Nanobody replacements against a PilZ domain-containing protein

The nanobody covered a largely nonpolar surface of its target, a PilZ domain-containing protein. The site took in a patch of helix and loop side chains, the C-terminal tail, and a strand tryptophan beside a basic loop. All structures and binding outcomes here were computational predictions, not experimental measurements.

Target sequence: MITKRSGGSKRNMLNLKITDNNMLYEHYLPFLKRGGLFIKTTKTYNLGDEIFIFLILPHEEKQTPVTGHVAWINPQGAHGRRPAGIGVHLSDKYQAIRKKIETTLATLPNADKPTYTM

Starting nanobody: QVQLVESGGGMVQPGGSLRLSCAASGFTYSIPLSSWVRRAPGKGPEWVSTIIWSNGRTDYADSVKGRFTISRDNAKNTLYLQMNSLKPEDTALYYCAKLVSGPGGFKIYWGQGTQVTVSS

Predicted structure:
Amino acid sequence: MITKRSGGSKRNMLNLKITDNNMLYEHYLPFLKRGGLFIKTTKTYNLGDEIFIFLILPHEEKQTPVTGHVAWINPQGAHGRRPAGIGVHLSDKYQAIRKKIETTLATLPNADKPTYTM
Amino acid sequence: QVQLVESGGGMVQPGGSLRLSCAASGFTYSIPLSSWVRRAPGKGPEWVSTIIWSNGRTDYADSVKGRFTISRDNAKNTLYLQMNSLKPEDTALYYCAKLVSGPGGFKIYWGQGTQVTVSS
Repeated sequence: MITKRSGGSKRNMLNLKITDNNMLYEHYLPFLKRGGLFIKTTKTYNLGDEIFIFLILPHEEKQTPVTGHVAWINPQGAHGRRPAGIGVHLSDKYQAIRKKIETTLATLPNADKPTYTM
Repeated sequence: QVQLVESGGGMVQPGGSLRLSCAASGFTYSIPLSSWVRRAPGKGPEWVSTIIWSNGRTDYADSVKGRFTISRDNAKNTLYLQMNSLKPEDTALYYCAKLVSGPGGFKIYWGQGTQVTVSS
């Protein structure tokens, strides 16, 4: 279901489609108290910017809106598997989604690669 | 009770070396990866280096590659960061972080941080 918005659009509305559990692992920021999601981008953001994410989780078809604030920035030219982008610290409102993600990730075998932020 | 304790920071002149340690105790879970993260005054956190515990693979931020070496001692459950050819821009509070898999999902543990100051 496509959700429509009336009025003007916000510049900090972003899409994140996560197609499998390996991608979920790479995009998750476990070091944020309420959890976080990484979004690849070369656009400039500031710490604290409010971000609205249209999220699709693995094996789901519908977008789930979540919000948070920029809490992490990977600069352009990061080495290895750390692309440029932002980490979004989820608001308190989305802790059910956070717990769903963490439960999924706990079933993976020991990681043999870094995340995008660790 | 889980604890991470960093040590080895201090003041050095440019070109100097320091070795940071992060001793871990109280862990009952597997520790899939460990990282060093630093925070310079007035700046956000910056990833420095990661080691994958299961296979020993390492990776580094471009700003420190060739100068810093992350390593581990499994018997002592200790993470190290050897820092050579230090520059003033390496001045920061350095934290070790350990990502562990546990009941209900992943958990992250941080140490208190150890200060590194590089000044001419």

Residues were numbered sequentially along each chain, without an antibody numbering scheme. At the start, the binder's CDR3 lay against target Tyr25, Pro30, Phe31 and Leu105, while CDR1 and CDR2 followed the target's tail from Asn110 to Met118. Framework residues covered target Trp72, and binder Asp59 paired with target Arg82. Each round placed replacements in the template, meaning the best nanobody so far, and was judged against it.

Round 1. Ser30→His was expected to make little difference, and the starting design remained the template. In CDR1, the serine had formed a hydrogen bond with target Asn110. The histidine variant could not be placed reliably, so it was unclear whether the larger polar side chain offered anything equivalent.

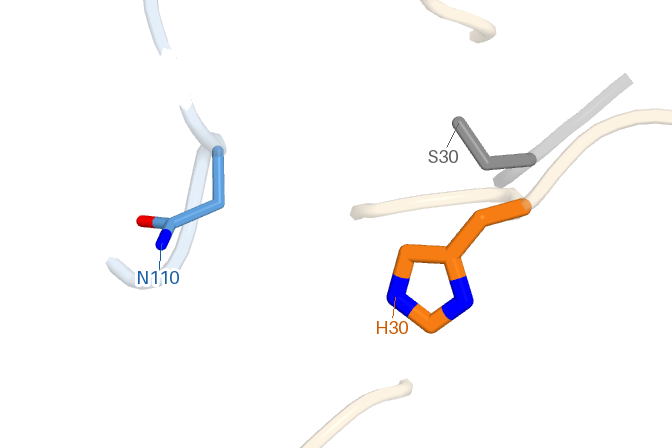
Binder Ser30→His near target Asn110, with the old side chain in gray, the new one in orange and the target in blue. Only one of the repeated predictions is pictured each time, with dashes for its possible hydrogen bonds; the text goes by what most predictions agree on, which may be fewer bonds.

Round 2. Phe106→Trp made the nanobody less likely to bind, by the model. This CDR3 phenylalanine had rested against target Tyr25, Pro30 and Leu105, a hydrophobic group well suited to a phenyl ring. The bulkier indole may have fitted poorly there, though no dependable pose was available to confirm it.

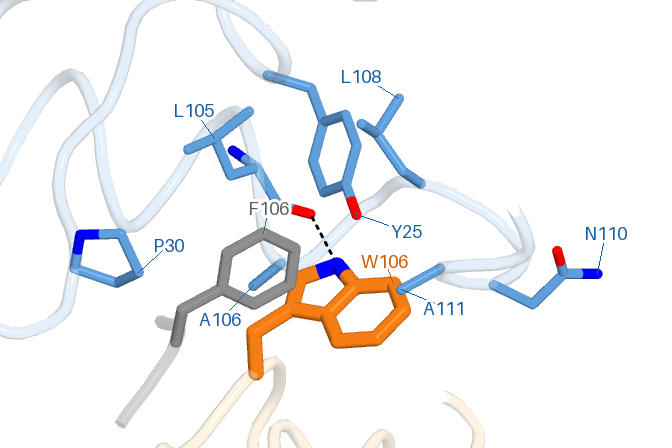
Binder Phe106→Trp among target residues including Tyr25, Pro30 and Leu105.

Round 3. Pro32→Val + Ser54→Gln was expected to help greatly, and the pair entered the template. In CDR1, proline had touched target Ala111, whereas valine met the ring of target Tyr25. In CDR2, glutamine kept serine's hydrogen bond to the target's Ala111 backbone and added packing on Asn110. Binder Ser30 lost its bond to target Asn110, and binder Ile108 lost contact with target Pro30. The new packing plausibly outweighed these losses, but neither replacement could be credited alone.

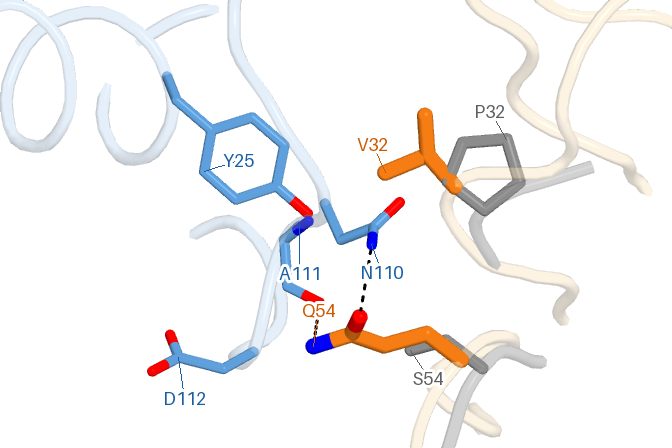
Binder Pro32→Val + Ser54→Gln with target Tyr25, Asn110, Ala111 and Asp112.

Round 4. With Phe106→Arg, the model found binding far less likely. In the new template, the phenyl ring sat among target Tyr25, Tyr28, Pro30, Glu102, Leu105 and Ala106. The arginine variant had no trustworthy placement. Burying a charge in this mostly nonpolar pocket was probably costly, even with a glutamate nearby.

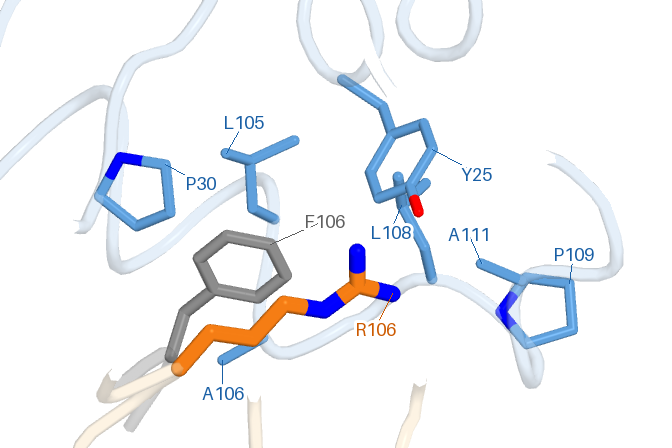
Binder Phe106→Arg beside target Tyr25, Pro30, Leu105 and Ala106.

Round 5. Gln54→Ile was expected to help and was carried forward. Glutamine's packing on target Asn110 and its hydrogen bond to the Ala111 backbone gave way to isoleucine packing on target Asp112. A branched nonpolar side chain lying against the tail was apparently worth more here than the hydrogen bond.

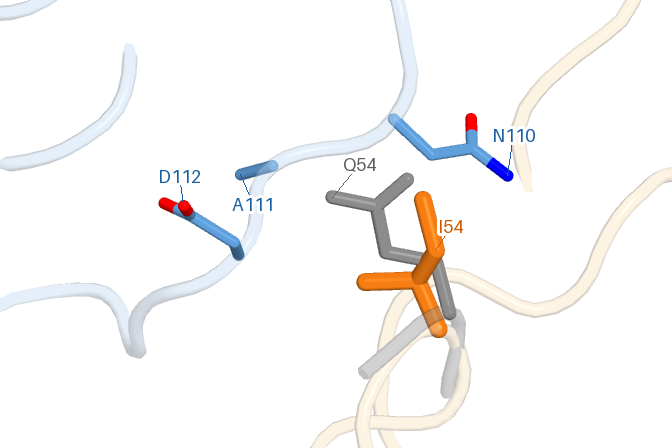
Binder Gln54→Ile alongside target Asn110, Ala111 and Asp112.

Round 6. Ile52→Thr lowered the modeled likelihood of binding. Both side chains lay in CDR2 along target Asp112, Lys113 and Pro114, and binder Arg57 gained a contact with that proline. The contact partners therefore did not explain the decline, although the smaller, more polar threonine may have covered the stretch less well.

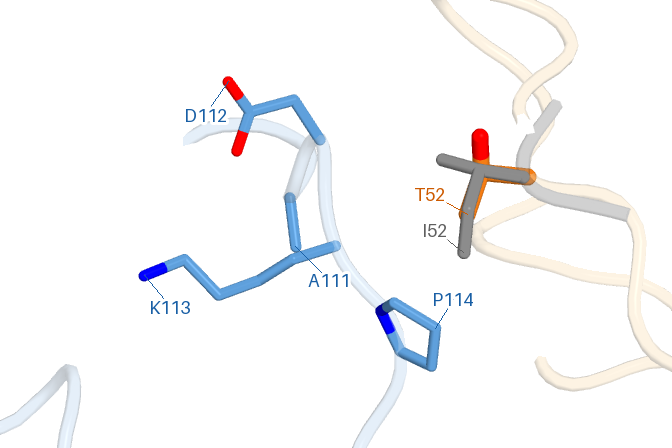
Binder Ile52→Thr against the target stretch from Ala111 to Pro114.

Round 7. Val32→Tyr was expected to hurt badly. Valine had packed against target Tyr25 and Asn110. Tyrosine kept both, reached target Ala111 and hydrogen-bonded to the backbone of target Leu108. Binder Leu99 also gained packing on target Tyr25, and binder Ser101 a bond to the target's Ala106 backbone. These gains did not account for the outcome; perhaps accommodating the large ring strained the fit.

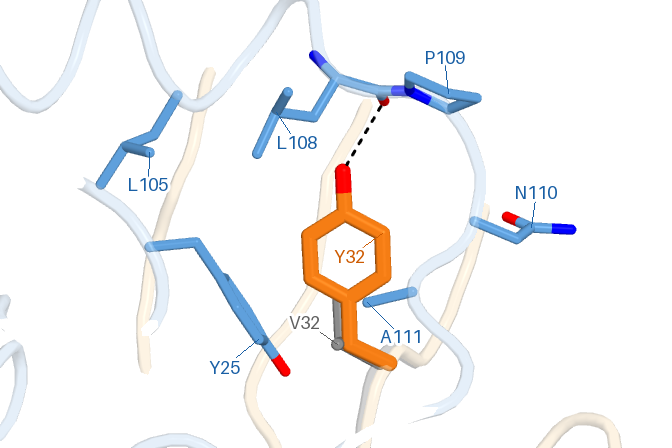
Binder Val32→Tyr with target Tyr25, Leu108, Asn110 and Ala111.

Round 8. Ile52→Leu + Gly105→Leu left the nanobody about as likely to bind, by the model, and was not adopted. Binder Leu52 preserved the packing on target Asp112, Lys113 and Pro114, though binder Asn55 lost its bond to the Asp112 backbone. CDR3 position 105 only grazed target Ala106, before and after. Position 52 seemed to tolerate another aliphatic side chain of equal size.

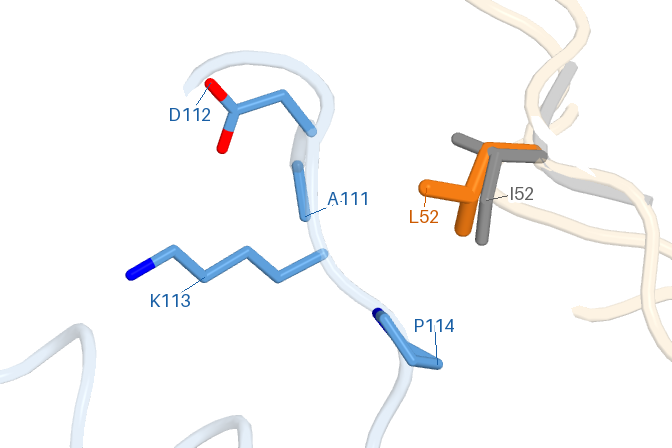
Binder Ile52→Leu next to target Ala111, Asp112, Lys113 and Pro114.

Round 9. Ile54→Val + Gly102→Ser was expected to hurt. Valine still met target Asp112, as isoleucine had, and CDR3 position 102 stayed at the fringe of target Ala106. With the partners unchanged, the cause was unresolved. Valine offered less nonpolar surface, and losing glycine could have restricted the loop.

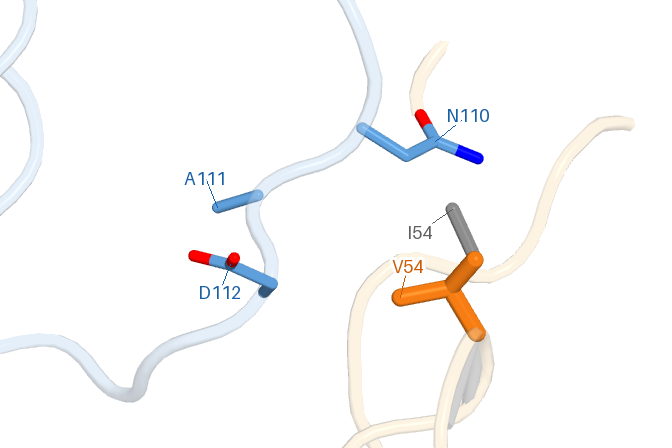
Binder Ile54→Val near target Asn110, Ala111 and Asp112.

Round 10. For Asp59→Thr + Phe106→Tyr, the predicted chance of binding hardly moved, and the template stood. The nanobody, however, took a different pose. CDR2 position 59 exchanged salt bridges with target Arg81 and Arg82 for a glancing contact with target Lys33. Binder Tyr106 lay outside the phenylalanine's pocket, against target Trp72, with its backbone hydrogen-bonded to target Asn74. The tie thus did not show that either replacement suited the original pose.

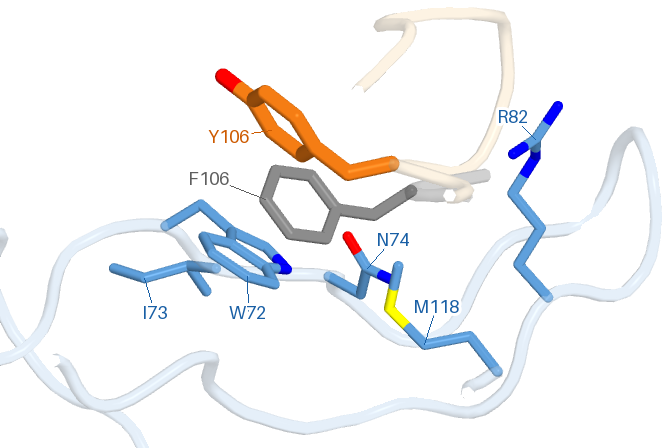
Binder Phe106→Tyr near target Trp72, Asn74 and Arg82, with the old binder laid onto the new pose.

Round 11. Ser101→Pro made binding much less likely in the model. This CDR3 serine had only brushed target Leu105, Ala106 and Asn110, and the variant's position was uncertain. Because proline restricts the backbone and removes an amide hydrogen, it may have distorted the loop that presented binder Phe106.

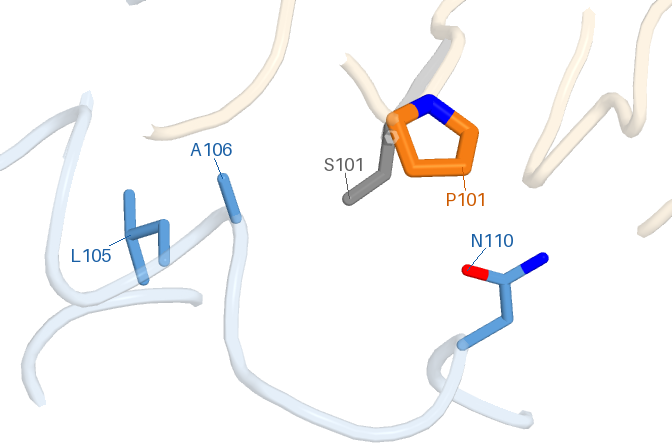
Binder Ser101→Pro, overlaid on the template's pose, near target Leu105, Ala106 and Asn110.

Round 12. Val32→Ser + Leu99→Val was expected to do considerable harm. Binder Val32 had contacted target Tyr25 and Asn110, while Leu99 in CDR3 had leaned on target Pro30. No reliable pose emerged. Both replacements removed nonpolar surface near the same patch, a plausible cause that could not be assigned to either one.

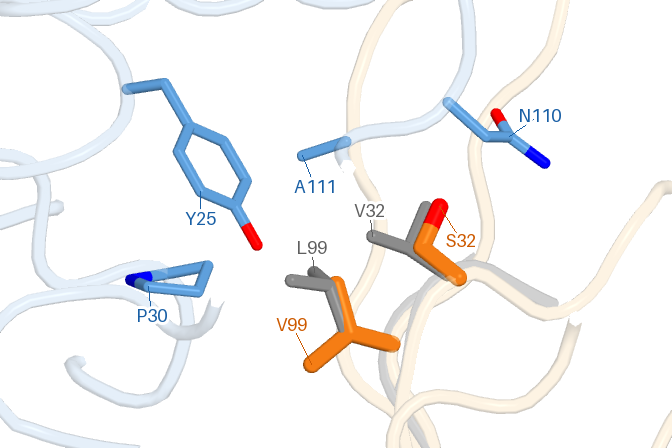
Binder Val32→Ser + Leu99→Val, laid onto the template's pose, with target Tyr25, Pro30, Asn110 and Ala111.

Round 13. Ser30→Glu + Leu33→Ala gave a nanobody far less likely to bind, by the model. Within CDR1, Ser30 had made only marginal contact with target Asn110, whereas Leu33 had packed against target Met118. The variant could not be positioned with confidence. Uncovering the methionine was a reasonable explanation, but the added charge might also have contributed.

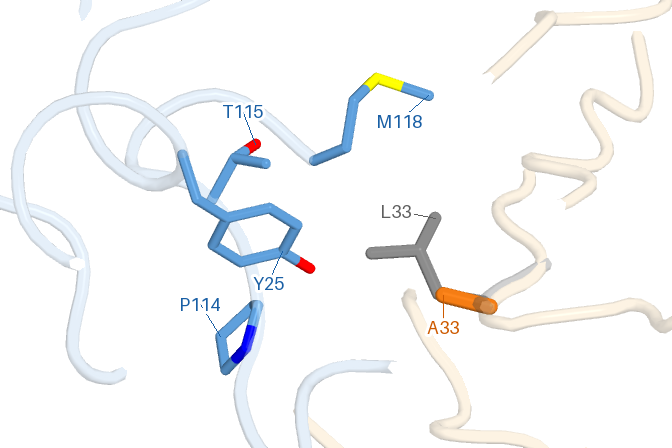
Binder Leu33→Ala, superimposed on the template's pose, beside target Tyr25, Pro114, Thr115 and Met118.

Round 14. Asn55→Asp + Ser101→Pro was expected to hurt severely. The pose changed, and CDR2 position 55 traded its hydrogen bond to the target's Asp112 backbone for a faint contact with target Leu47. Binder position 101 moved from the edge of target Leu105, Ala106 and Asn110 to that of Asn74 and Arg82. Since the proline alone had been very unfavorable, the aspartate's share remained unknown.

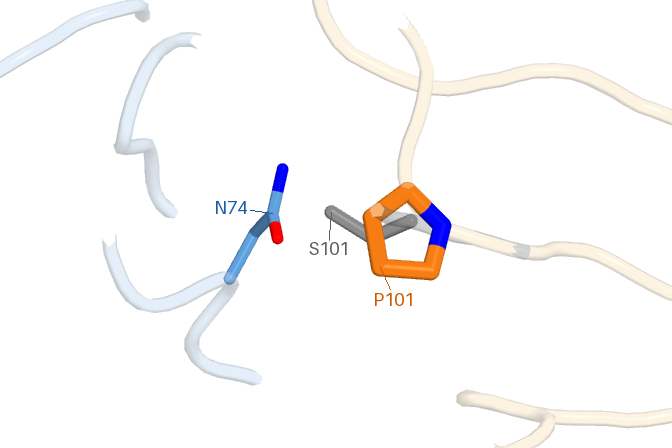
Binder Ser101→Pro near target Asn74, with the old binder laid onto the new pose.

Round 15. After Asp59→Pro + Leu99→Pro, the modeled likelihood of binding fell sharply. The aspartate had paired with target Arg81 and Arg82, and the leucine had covered target Pro30. The variant lacked a credible pose. Lost charge pairing, lost packing or backbone distortion by either proline could have been responsible.

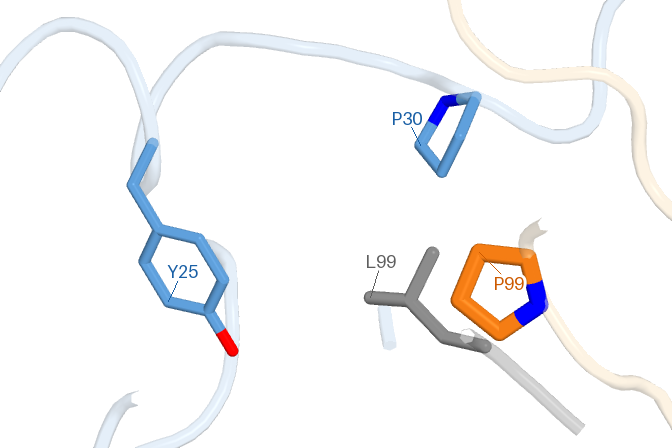
Binder Leu99→Pro, placed on the template's pose, beside target Tyr25 and Pro30.

Round 16. Leu33→Val + Gly105→Val was expected to hurt. Where leucine had packed against target Met118, the shorter valine only skimmed it and target Tyr25, Lys113 and Pro114. Binder position 105 still scarcely reached target Ala106. Elsewhere, binder Thr50, Asp62 and Ile108 gained contacts with target Arg82, His79 and Met118, respectively, while binder Trp47 lost target Trp72 and binder Phe106 lost target Glu102. Shorter reach at position 33 was a plausible cause, though it was not isolated.

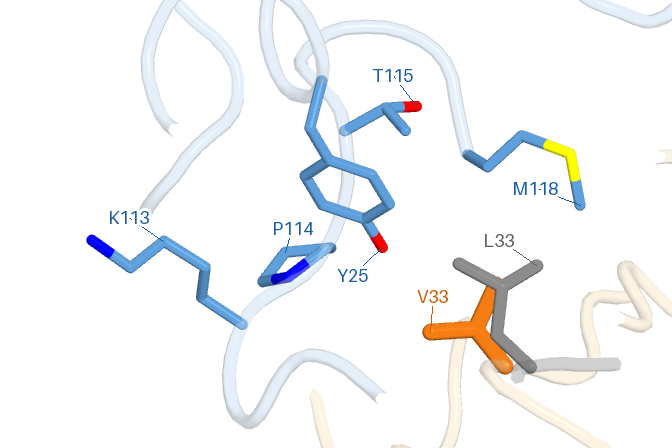
Binder Leu33→Val with target Tyr25, Lys113, Pro114, Thr115 and Met118.

Round 17. Phe106→Leu left the nanobody far less likely to bind, by the model. Phenylalanine had spanned target Tyr25, Tyr28, Pro30, Glu102, Leu105 and Ala106, but leucine retained only Leu105. Hydrophobicity alone seemed insufficient without the breadth of a flat ring.

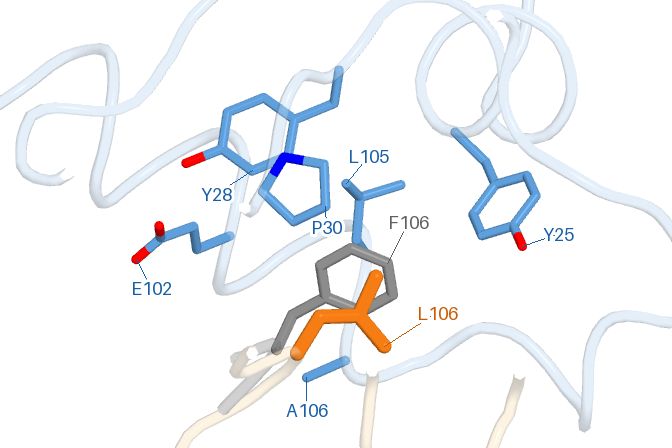
Binder Phe106→Leu among target Tyr25, Tyr28, Pro30, Glu102, Leu105 and Ala106.

The best design was the template from round 5, which differed from the start by Pro32→Val + Ser54→Ile. By the model, it was far more likely to bind than the starting nanobody, and its interface was predicted with moderate confidence.

Final nanobody: QVQLVESGGGMVQPGGSLRLSCAASGFTYSIVLSSWVRRAPGKGPEWVSTIIWINGRTDYADSVKGRFTISRDNAKNTLYLQMNSLKPEDTALYYCAKLVSGPGGFKIYWGQGTQVTVSS

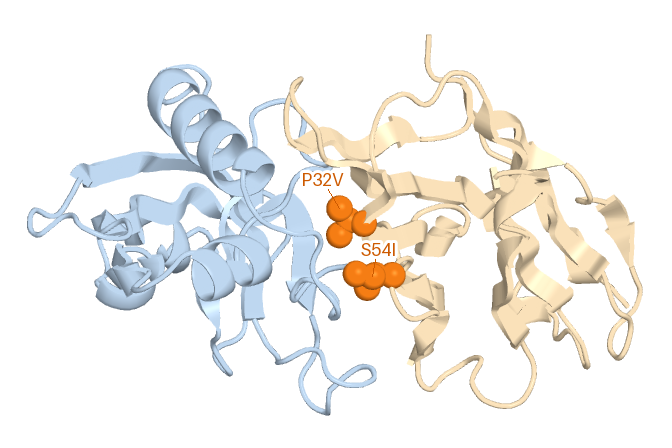
The final complex, with the target in pale blue, the binder in pale orange and the changed side chains, Val32 and Ile54, as orange spheres.

For this target, the predictions favored a phenyl ring at binder position 106, filling the pocket around target Tyr25, Pro30 and Leu105. In CDR1 they favored a compact valine at 32 against target Tyr25 and, on evidence from paired replacements, a leucine at 33 long enough to reach target Met118. Along the target's Asp112 to Pro114 stretch, they preferred aliphatic CDR2 side chains: isoleucine, or possibly leucine, at 52 and isoleucine at 54.

The favored pose also kept binder Asp59 against target Arg81 and Arg82, with binder Thr50 and Asn55 bonded to the tail's backbone. Binder Leu99, Ile108 and Trp110 covered the target's Pro30 and Phe31 patch, and binder Pro45 and Trp47 covered target Trp72, although none of these positions was varied alone. The predictions disfavored tryptophan, arginine or leucine at binder position 106, a bulky tyrosine at 32, a small polar threonine at 52 and proline at 101. Overall, they appeared to reward nonpolar side chains of fitting size more than additional hydrogen bonds.